The target is an ArsR/SmtB family transcription factor from Kocuria.

Target sequence: MSTATLTHTSALSRLGHALSDDARTRILLALREAPARPSELAGALGVSKQVMSNQLACLRGCGLVTATAEGRNVWYVLAEPRLGQALGDLLELTLTLDPDCCSAEGCTCT

Starting minibinder sequence: MSEKEKKISELLKEALRKKESYKIGYALYTEGDGDVELVERILEEAGANKKAIRSFRIYVKAWNQ

In silico complex, binder last:
Amino acid sequence: MSTATLTHTSALSRLGHALSDDARTRILLALREAPARPSELAGALGVSKQVMSNQLACLRGCGLVTATAEGRNVWYVLAEPRLGQALGDLLELTLTLDPDCCSAEGCTCT
Amino acid sequence: MSEKEKKISELLKEALRKKESYKIGYALYTEGDGDVELVERILEEAGANKKAIRSFRIYVKAWNQ
């Protein structure tokens, strides 16, 4: 266990917590594909506009997405340039992991 | 075309082909070093449609350097 990793552990754990929600993860992956308006995201995820508004507020408050005006619309994007690639790299890694990893003897990660 | 411009062009062409729009903005702020005019020119030369150009403008505005 590394004594130098307290702040890094904290930052990674916060990101992991943000990614542990299926809806938040789906929003982030959708924003890799294109900037999106809240109504488009709500339609794609099959949730109400209010649910989407709450989720976007959470992601914006966590610093993972940002909004900007373009034309008559508010567009959401990933908060910074490197995030989309980082999410893609994580996705590639997790797609090669054993899908039963949390079923291992002694695992308490639920 | 320089090696820098080739790397930018490869990212932009992949973004357009795979519908990975974030790579348009990613190319700007990584290989493109924030050079909006250069990256926009290469994006247009790569055959970007109106939707892709709008995405680029949204990224530039959102990630206000």
């Amino acid at each position: 266990m590394s004594t130098a990793t307290l702040t890094h552990t904290s930052a990674l754990s916060r990101l992991g917590h943000a990614l542990s929600d299926d809806a938040r993860t789906r929003i982030l992956l959708a924003l890799r594909e294109a900037p999106a308006r809240p109504s488009e995201l709500a339609g794609a995820l099959g949730v109400s506009k209010q649910v989407m508004s709450n989720q976007l507020a959470c992601l914006r408050g966590c610093g993972l997405v940002t909004a900007t005006a373009e034309g008559r619309n508010v567009w959401y994007v990933l908060a910074e340039p490197r995030l989309g690639q980082a999410l893609g790299d994580l996705l590639e890694l997790t797609l090669t992991l054993d899908p039963d990893c949390c079923s291992a003897e002694g695992c308490t990660c639920t | 075309m320089s090696e820098k411009e080739k790397k930018i062009s490869e990212l932009l062409k992949e973004a357009l082909r795979k519908k990975e729009s974030y790579k348009i903005g990613y190319a700007l702020y990584t290989e493109g070093d924030g050079d909006v005019e250069l990256v926009e020119r290469i994006l247009e030369e790569a055959g970007a449609n109106k939707k892709a150009i709008r995405s680029f403008r949204i990224y530039v505005k959102a990630w206000n350097q």

All structures and binding effects described here are model predictions, and experiments might show something different.

## Mutant 1: I58Y

I58, in the binder's helix 4, packs against the target's P35, E70 and W75. Under I58Y, the predicted affinity drops sharply, so the starting sequence remains the working design.

The tyrosine keeps those partners and adds hydrogen bonds to E70 and W75. Its neighbors pay a price, however: the binder's R54, K61 and A62 lose their packing on the target's W75, A69 and T68, respectively, although K61 picks up T68. The ring is probably too bulky to let the helix sit as before, and extra hydrogen bonds do not compensate.

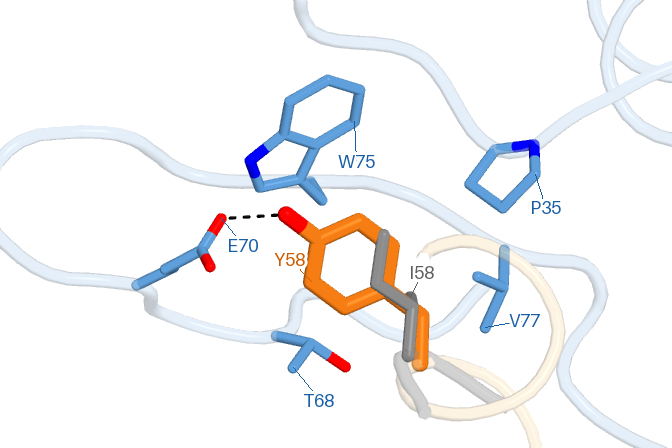
I58Y near the target's P35, E70 and W75, with the old side chain in gray, the new one in orange and target residues in blue. Here and below, any dashes link polar atoms that lie close in one sampled model; some don't hold up in repeat predictions, and the text doesn't count them.

## Mutant 2: S21Y

S21, in the binder's helix 2, forms backbone-to-backbone hydrogen bonds with the target's R32 and E33 and rests against A34. With S21Y, the binder likely ranks above the working design, and this mutant takes its place.

The backbone bonds persist, and the tyrosine packs on E33 as well as A34. Next door, the binder's Y22 gains a hydrogen bond to the backbone of the target's G84. The ring plausibly covers surface that serine is too small to reach.

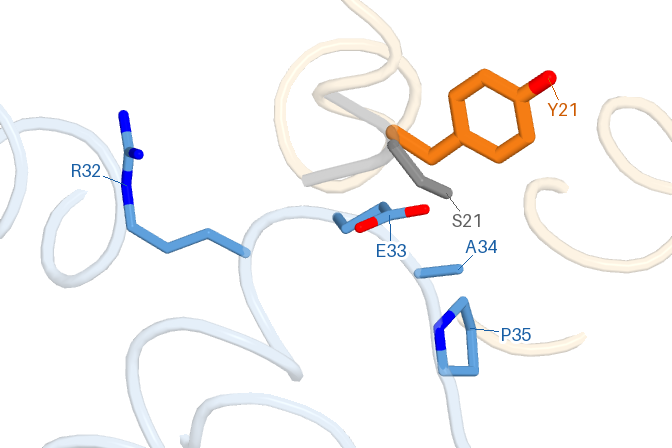
S21Y beside the target's R32, E33, A34 and P35.

## Mutant 3: E20L

E20, in the binder loop leading into helix 2, forms a salt bridge with the target's R32. The E20L change increases the binder's predicted affinity for the target and joins S21Y in the working design.

Leucine gives up the salt bridge and packs on the target's E33, while the binder's Y26 loses a contact with the target's P81. Exposed salt bridges often contribute little because water competes for both charges. Nonpolar packing, along with removing a negative charge near E33, may be worth more here.

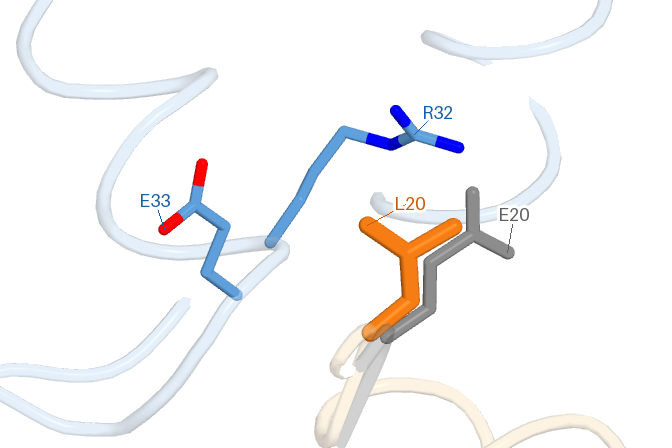
E20L next to the target's R32 and E33.

## Mutant 4: S55N

S55, in the binder's helix 4, lies against the target's P35. S55N is likely a setback for binding and is not kept.

Asparagine still touches P35, and the binder's terminal Q65 gains hydrogen bonds to the target's T66 and the backbone of A67, so the contacts do not explain the decline. One possibility is that the amide sheds water beside a proline ring that offers it no hydrogen bond in return.

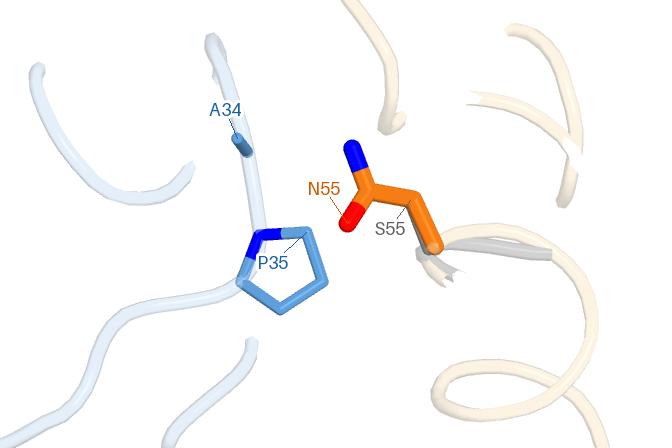
S55N facing the target's A34 and P35.

## Mutant 5: Y22M

The binder's Y22, in helix 2, packs on the target's R32, G84 and Q85. It hydrogen-bonds to R32 and Q85 and also pairs with R32 through the backbone. Under Y22M, the modelled affinity falls steeply, and tyrosine stays.

Methionine packs on R32, L78, P81 and G84, but the side-chain hydrogen bonds vanish and the backbone pairing moves to E33. The binder's Y21 loses its backbone bond to R32, and its W63 loses hold of the target's A79. Tyrosine's rigid ring and hydroxyl appear to fix the alignment of the interface in a way that a flexible chain cannot.

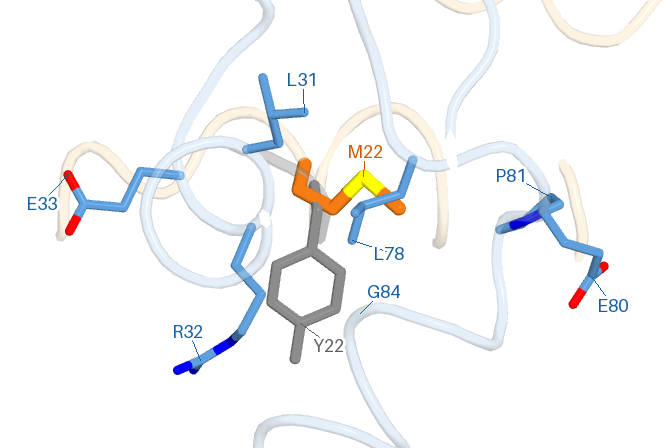
Y22M among the target's R32, E33, L78, P81 and G84.

## Mutant 6: S55I

This mutation returns to the binder's S55 and its contact with the target's P35. With S55I, the binder likely ranks alongside the working design, which keeps serine.

Isoleucine also packs on P35, but the binder's R54 and I58 lose contact with the target's W75 and E70, and its Y21 loses the backbone bond to R32. A nonpolar group probably suits the proline better than asparagine does, with any benefit offset by these losses.

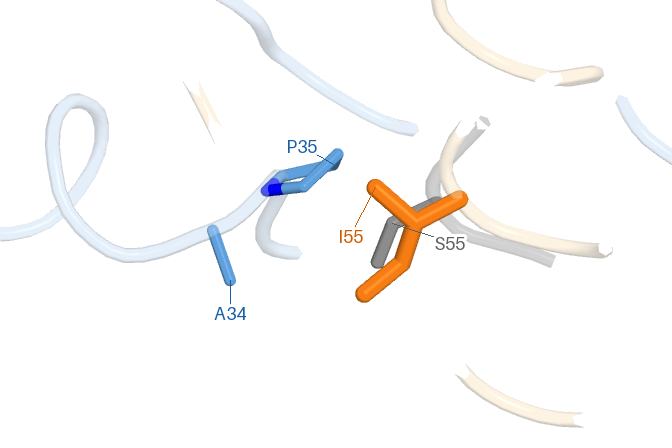
S55I facing the target's A34 and P35.

## Mutant 7: Y21V

The binder's Y21 bonds through its backbone to the target's R32 and E33 and packs on A34. The Y21V change greatly decreases the computed affinity and is discarded.

Valine keeps the backbone bonds and touches E33 and A34, though the binder's L20 slips off E33. Such similar contacts explain little of so large a loss. Valine covers less surface than tyrosine, and its branching close to the backbone may sit poorly at this end of the helix.

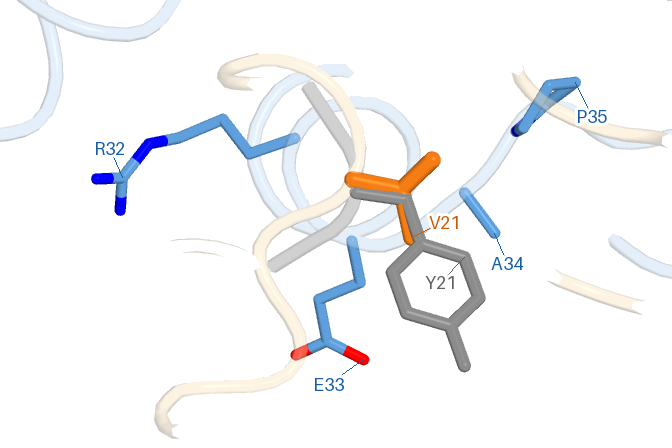
Y21V beside the target's R32, E33, A34 and P35.

## Mutant 8: L20F/Y59T

The binder's L20 packs on the target's E33, while its Y59, in helix 4, lies across P35 and V77. L20F/Y59T is likely a major setback for binding, and neither mutation is kept.

Phenylalanine still packs on E33, but threonine only grazes P35 and V77. The binder's Y22, R54 and W63 also lose interactions with the target's Q85, W75 and A79. Uncovering the nonpolar patch beneath Y59 is a plausible cause, although this pair cannot separate the two mutations.

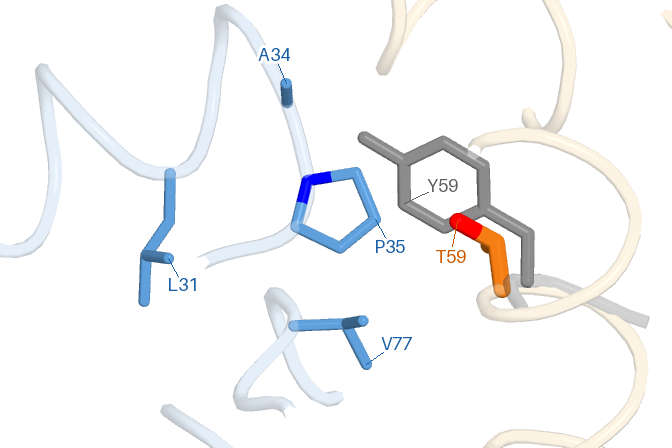
Y59T, from the L20F/Y59T mutant, near the target's P35 and V77.

## Mutant 9: Y59D

Here the binder's Y59, which covers the target's P35 and V77, changes alone. Under Y59D, the predicted affinity moves far downward, so the working design is unchanged.

This mutant cannot be placed reliably on the target, leaving no new contacts to interpret. Aspartate is short and charged, a poor chemical match for proline and valine. As with threonine, the result suggests that this patch needs a large, mostly nonpolar cover.

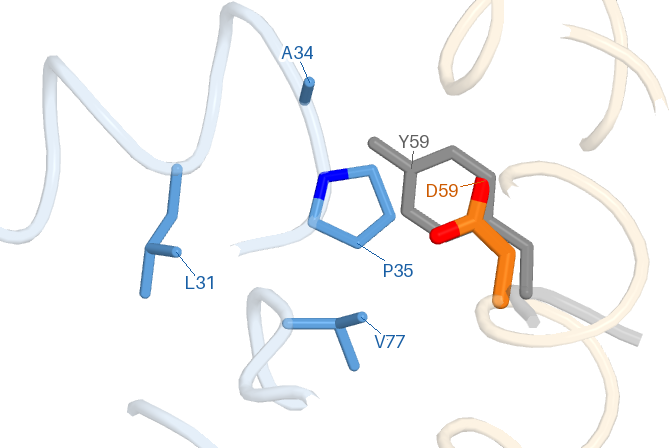
Y59D laid onto the working design's pose, near the target's P35 and V77.

## Mutant 10: Y26F

Y26, in the binder's helix 2, packs against the target's R82 and Q85. With Y26F, the binder is expected to bind about as well as the working design, which retains tyrosine.

Phenylalanine makes the same contacts. Since the two residues differ only by a hydroxyl, the ring probably does the useful work, lying against the long side chains of its partners.

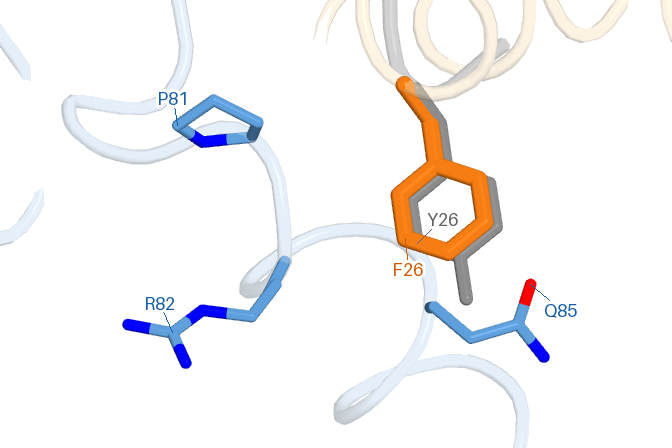
Y26F near the target's P81, R82 and Q85.

## Mutant 11: S55E

The binder's S55, against the target's P35, now becomes an acidic residue. The S55E change sharply decreases the predicted affinity and is not carried forward.

Glutamate still touches P35, while the binder's R54 loses its packing on the target's W75. Partly burying a charge against proline is probably costly. That reading fits the series: small serine and nonpolar isoleucine are tolerated, a polar amide less so, and a carboxylate least.

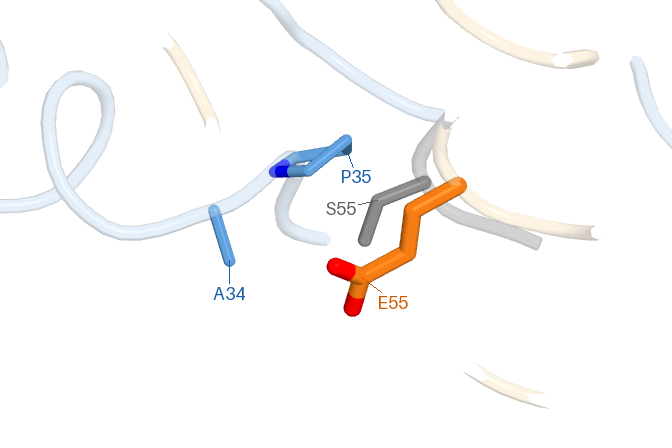
S55E facing the target's A34 and P35.

## Mutant 12: Y26K

This mutation replaces the binder's Y26 ring, which rests on the target's R82 and Q85, with a positively charged chain. Y26K is likely a severe setback for binding, and Y26 stays.

The binder shifts on the target, leaving the lysine only brushing R32. The binder's Y21 loses its backbone bonds, L20 leaves the target's E33, and Y22 moves onto E33, A34 and P35. Given that phenylalanine is tolerated, losing the ring is a likely cause, perhaps compounded by repulsion from the target's R82.

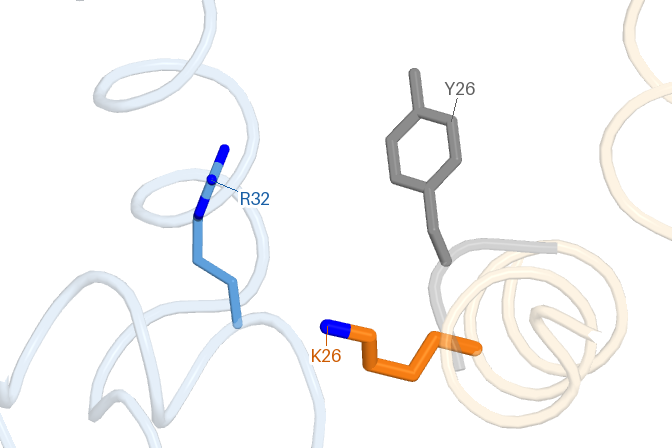
Y26K near the target's R32, with the previous binder laid onto the new pose.

## Mutant 13: L20Q/A62R

The binder's L20 packs on the target's E33, and its A62, in helix 4, sits against T68 on a target strand. Under L20Q/A62R, the computed affinity declines steeply, and both mutations are dropped.

Glutamine makes only glancing contact with R32 and E33. Arginine reaches T68 and V77, while the binder's W63 loses its hydrogen bond to the backbone of the target's A79. Weaker packing at position 20, crowding at 62, or both could be responsible.

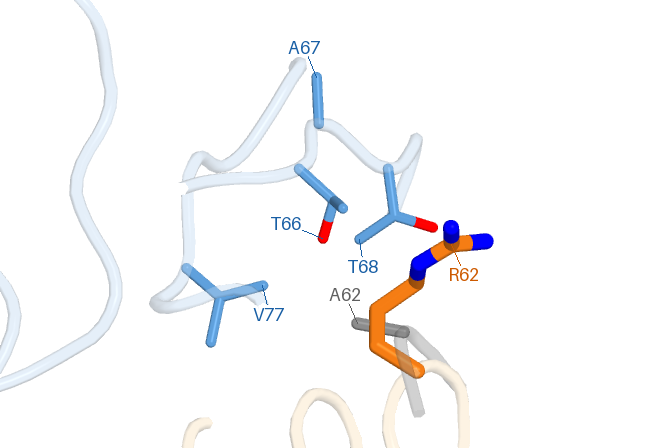
A62R, from the L20Q/A62R mutant, near the target's T66, A67, T68 and V77.

## Mutant 14: R17E

R17, in the binder's helix 1, has no lasting contact with the target. With R17E, the binder likely ranks level with the working design, so arginine remains.

Glutamate makes no lasting contact either. Even a charge reversal seems to matter little at this distance from the interface.

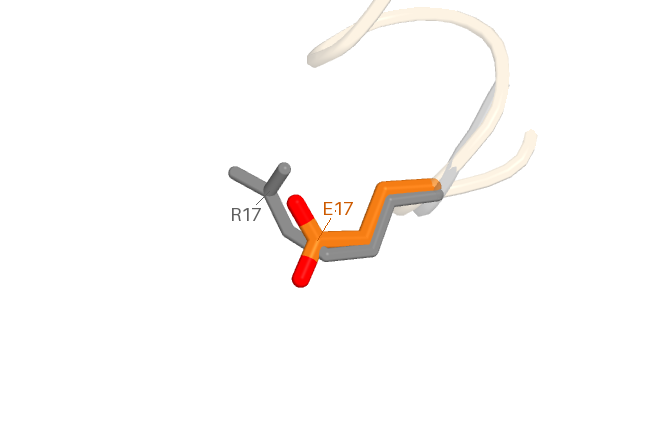
R17E, with no target residue close enough to be drawn.

## Mutant 15: K61M

K61, in the binder's helix 4, packs on the target's A69 and hydrogen-bonds to its backbone. The K61M change leaves the predicted affinity essentially unaltered and is not adopted.

Methionine gives up that bond and packs on T68 and E70, while the binder's I58 loses contact with E70. The exchange appears roughly even, suggesting that lysine's hydrogen bond is replaceable.

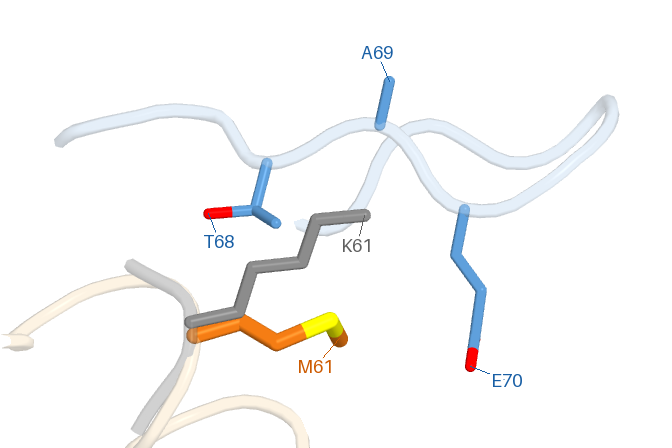
K61M beside the target's T68, A69 and E70.

## Mutant 16: Y22R/K61L

The binder's Y22 packs and hydrogen-bonds between the target's R32 and Q85, and its K61 bonds to the backbone of A69. Y22R/K61L is likely a large setback for binding, so the working design stands.

The new arginine bonds to R32's backbone but brings like charges together and no longer reaches G84 or Q85. The binder's L20, Y21 and Y26 also lose contacts. Leucine packs on T68 and E70, as the tolerated methionine does. That makes Y22R the stronger suspect, though neither mutation is tested alone.

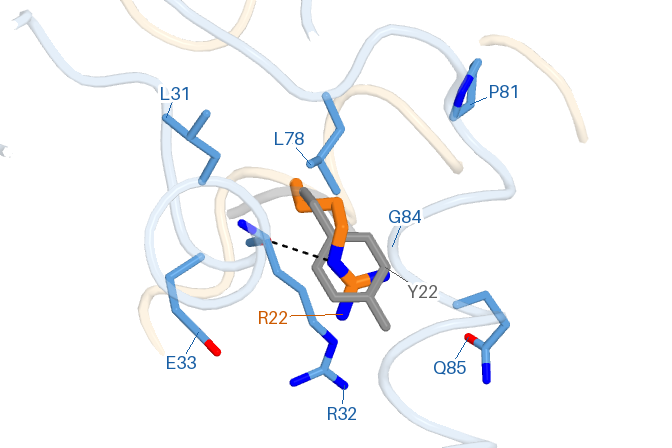
Y22R, from the Y22R/K61L mutant, near the target's R32, G84 and Q85.

## Mutant 17: S55N/Q65H

The binder's S55 touches the target's P35, while Q65, its last residue, has no stable target contact. Under S55N/Q65H, the modelled affinity moves downward, and neither mutation is kept.

Asparagine again packs on P35, and histidine finds no steady partner. The binder's Y21 loses its backbone bond to the target's R32, while Y26 gains contact with P81. The decline resembles that of S55N alone, so Q65H probably has little effect.

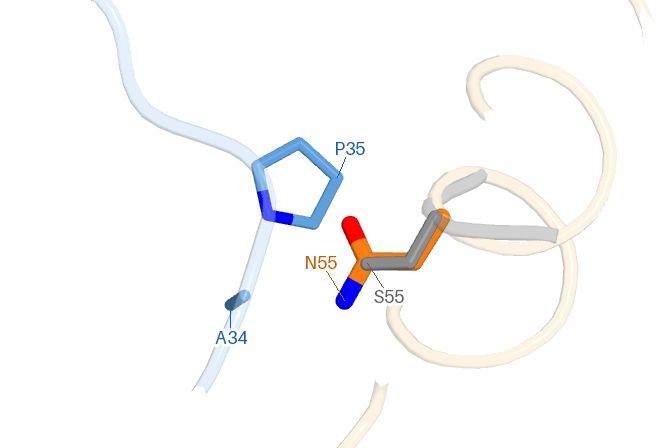
S55N, from the S55N/Q65H mutant, facing the target's A34 and P35.

## Mutant 18: T30I/W63Y

T30, in the binder's helix 2, makes no consistent target contact. Its W63, in helix 4, packs on the target's A79, E80 and P81 and hydrogen-bonds to the backbones of L78 and A79. With T30I/W63Y, the binder likely ranks above the working design, and both mutations are adopted.

Isoleucine reaches P81 and R82. Tyrosine packs on V77, E80 and P81 and keeps the bond to L78 while losing A79. Added nonpolar contact at position 30, a better-fitting ring at 63, or both may account for the gain.

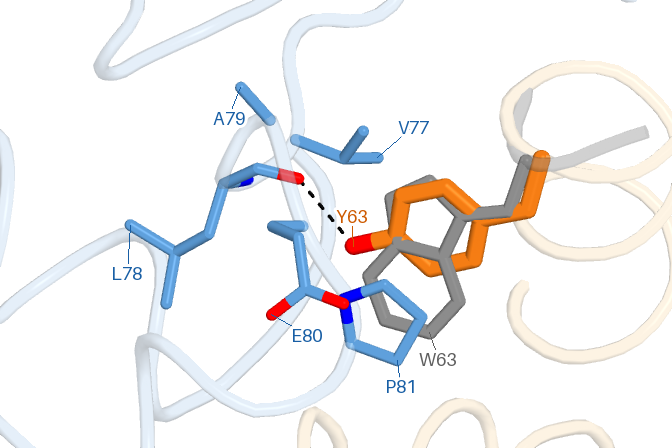
W63Y, from the T30I/W63Y mutant, along the target's V77, L78, A79, E80 and P81.

## What this target wants

The best design carries E20L/S21Y/T30I/W63Y. It is predicted to bind far better than the starting design, with a confidently modelled interface.

Final sequence: MSEKEKKISELLKEALRKKLYYKIGYALYIEGDGDVELVERILEEAGANKKAIRSFRIYVKAYNQ

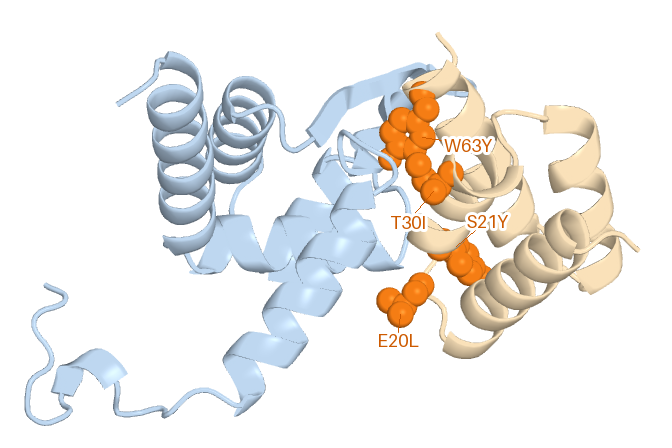
The final complex, with the target in pale blue, the binder in pale orange and side chains that differ from the start as orange spheres.

Along the binder's helix 2 and the loop before it, the predictions favor leucine at 20 and tyrosine at 21, covering the target's R32 to A34 while positions 21 and 22 make backbone hydrogen bonds. Position 22 favors tyrosine for its packing and its bond to the target's Q85. Position 26 favors an aromatic ring against the target's R82, with the hydroxyl optional.

On helix 4, they favor isoleucine over bulkier tyrosine at 58, a large ring at 59 over the target's P35 and V77, and serine or isoleucine at 55. Isoleucine at 30 and tyrosine at 63, which meet the target around P81, are favored as a pair. Binder positions 17 and 61 appear more forgiving.

The predictions argue against replacing the rings at binder positions 21, 22, 26 and 59 with small or flexible side chains, placing acids or amides against the target's P35, and bringing positive charges near its R32 or R82. Overall, they favor well-fitted nonpolar and aromatic packing over hydrogen bonds gained at the expense of neighboring contacts.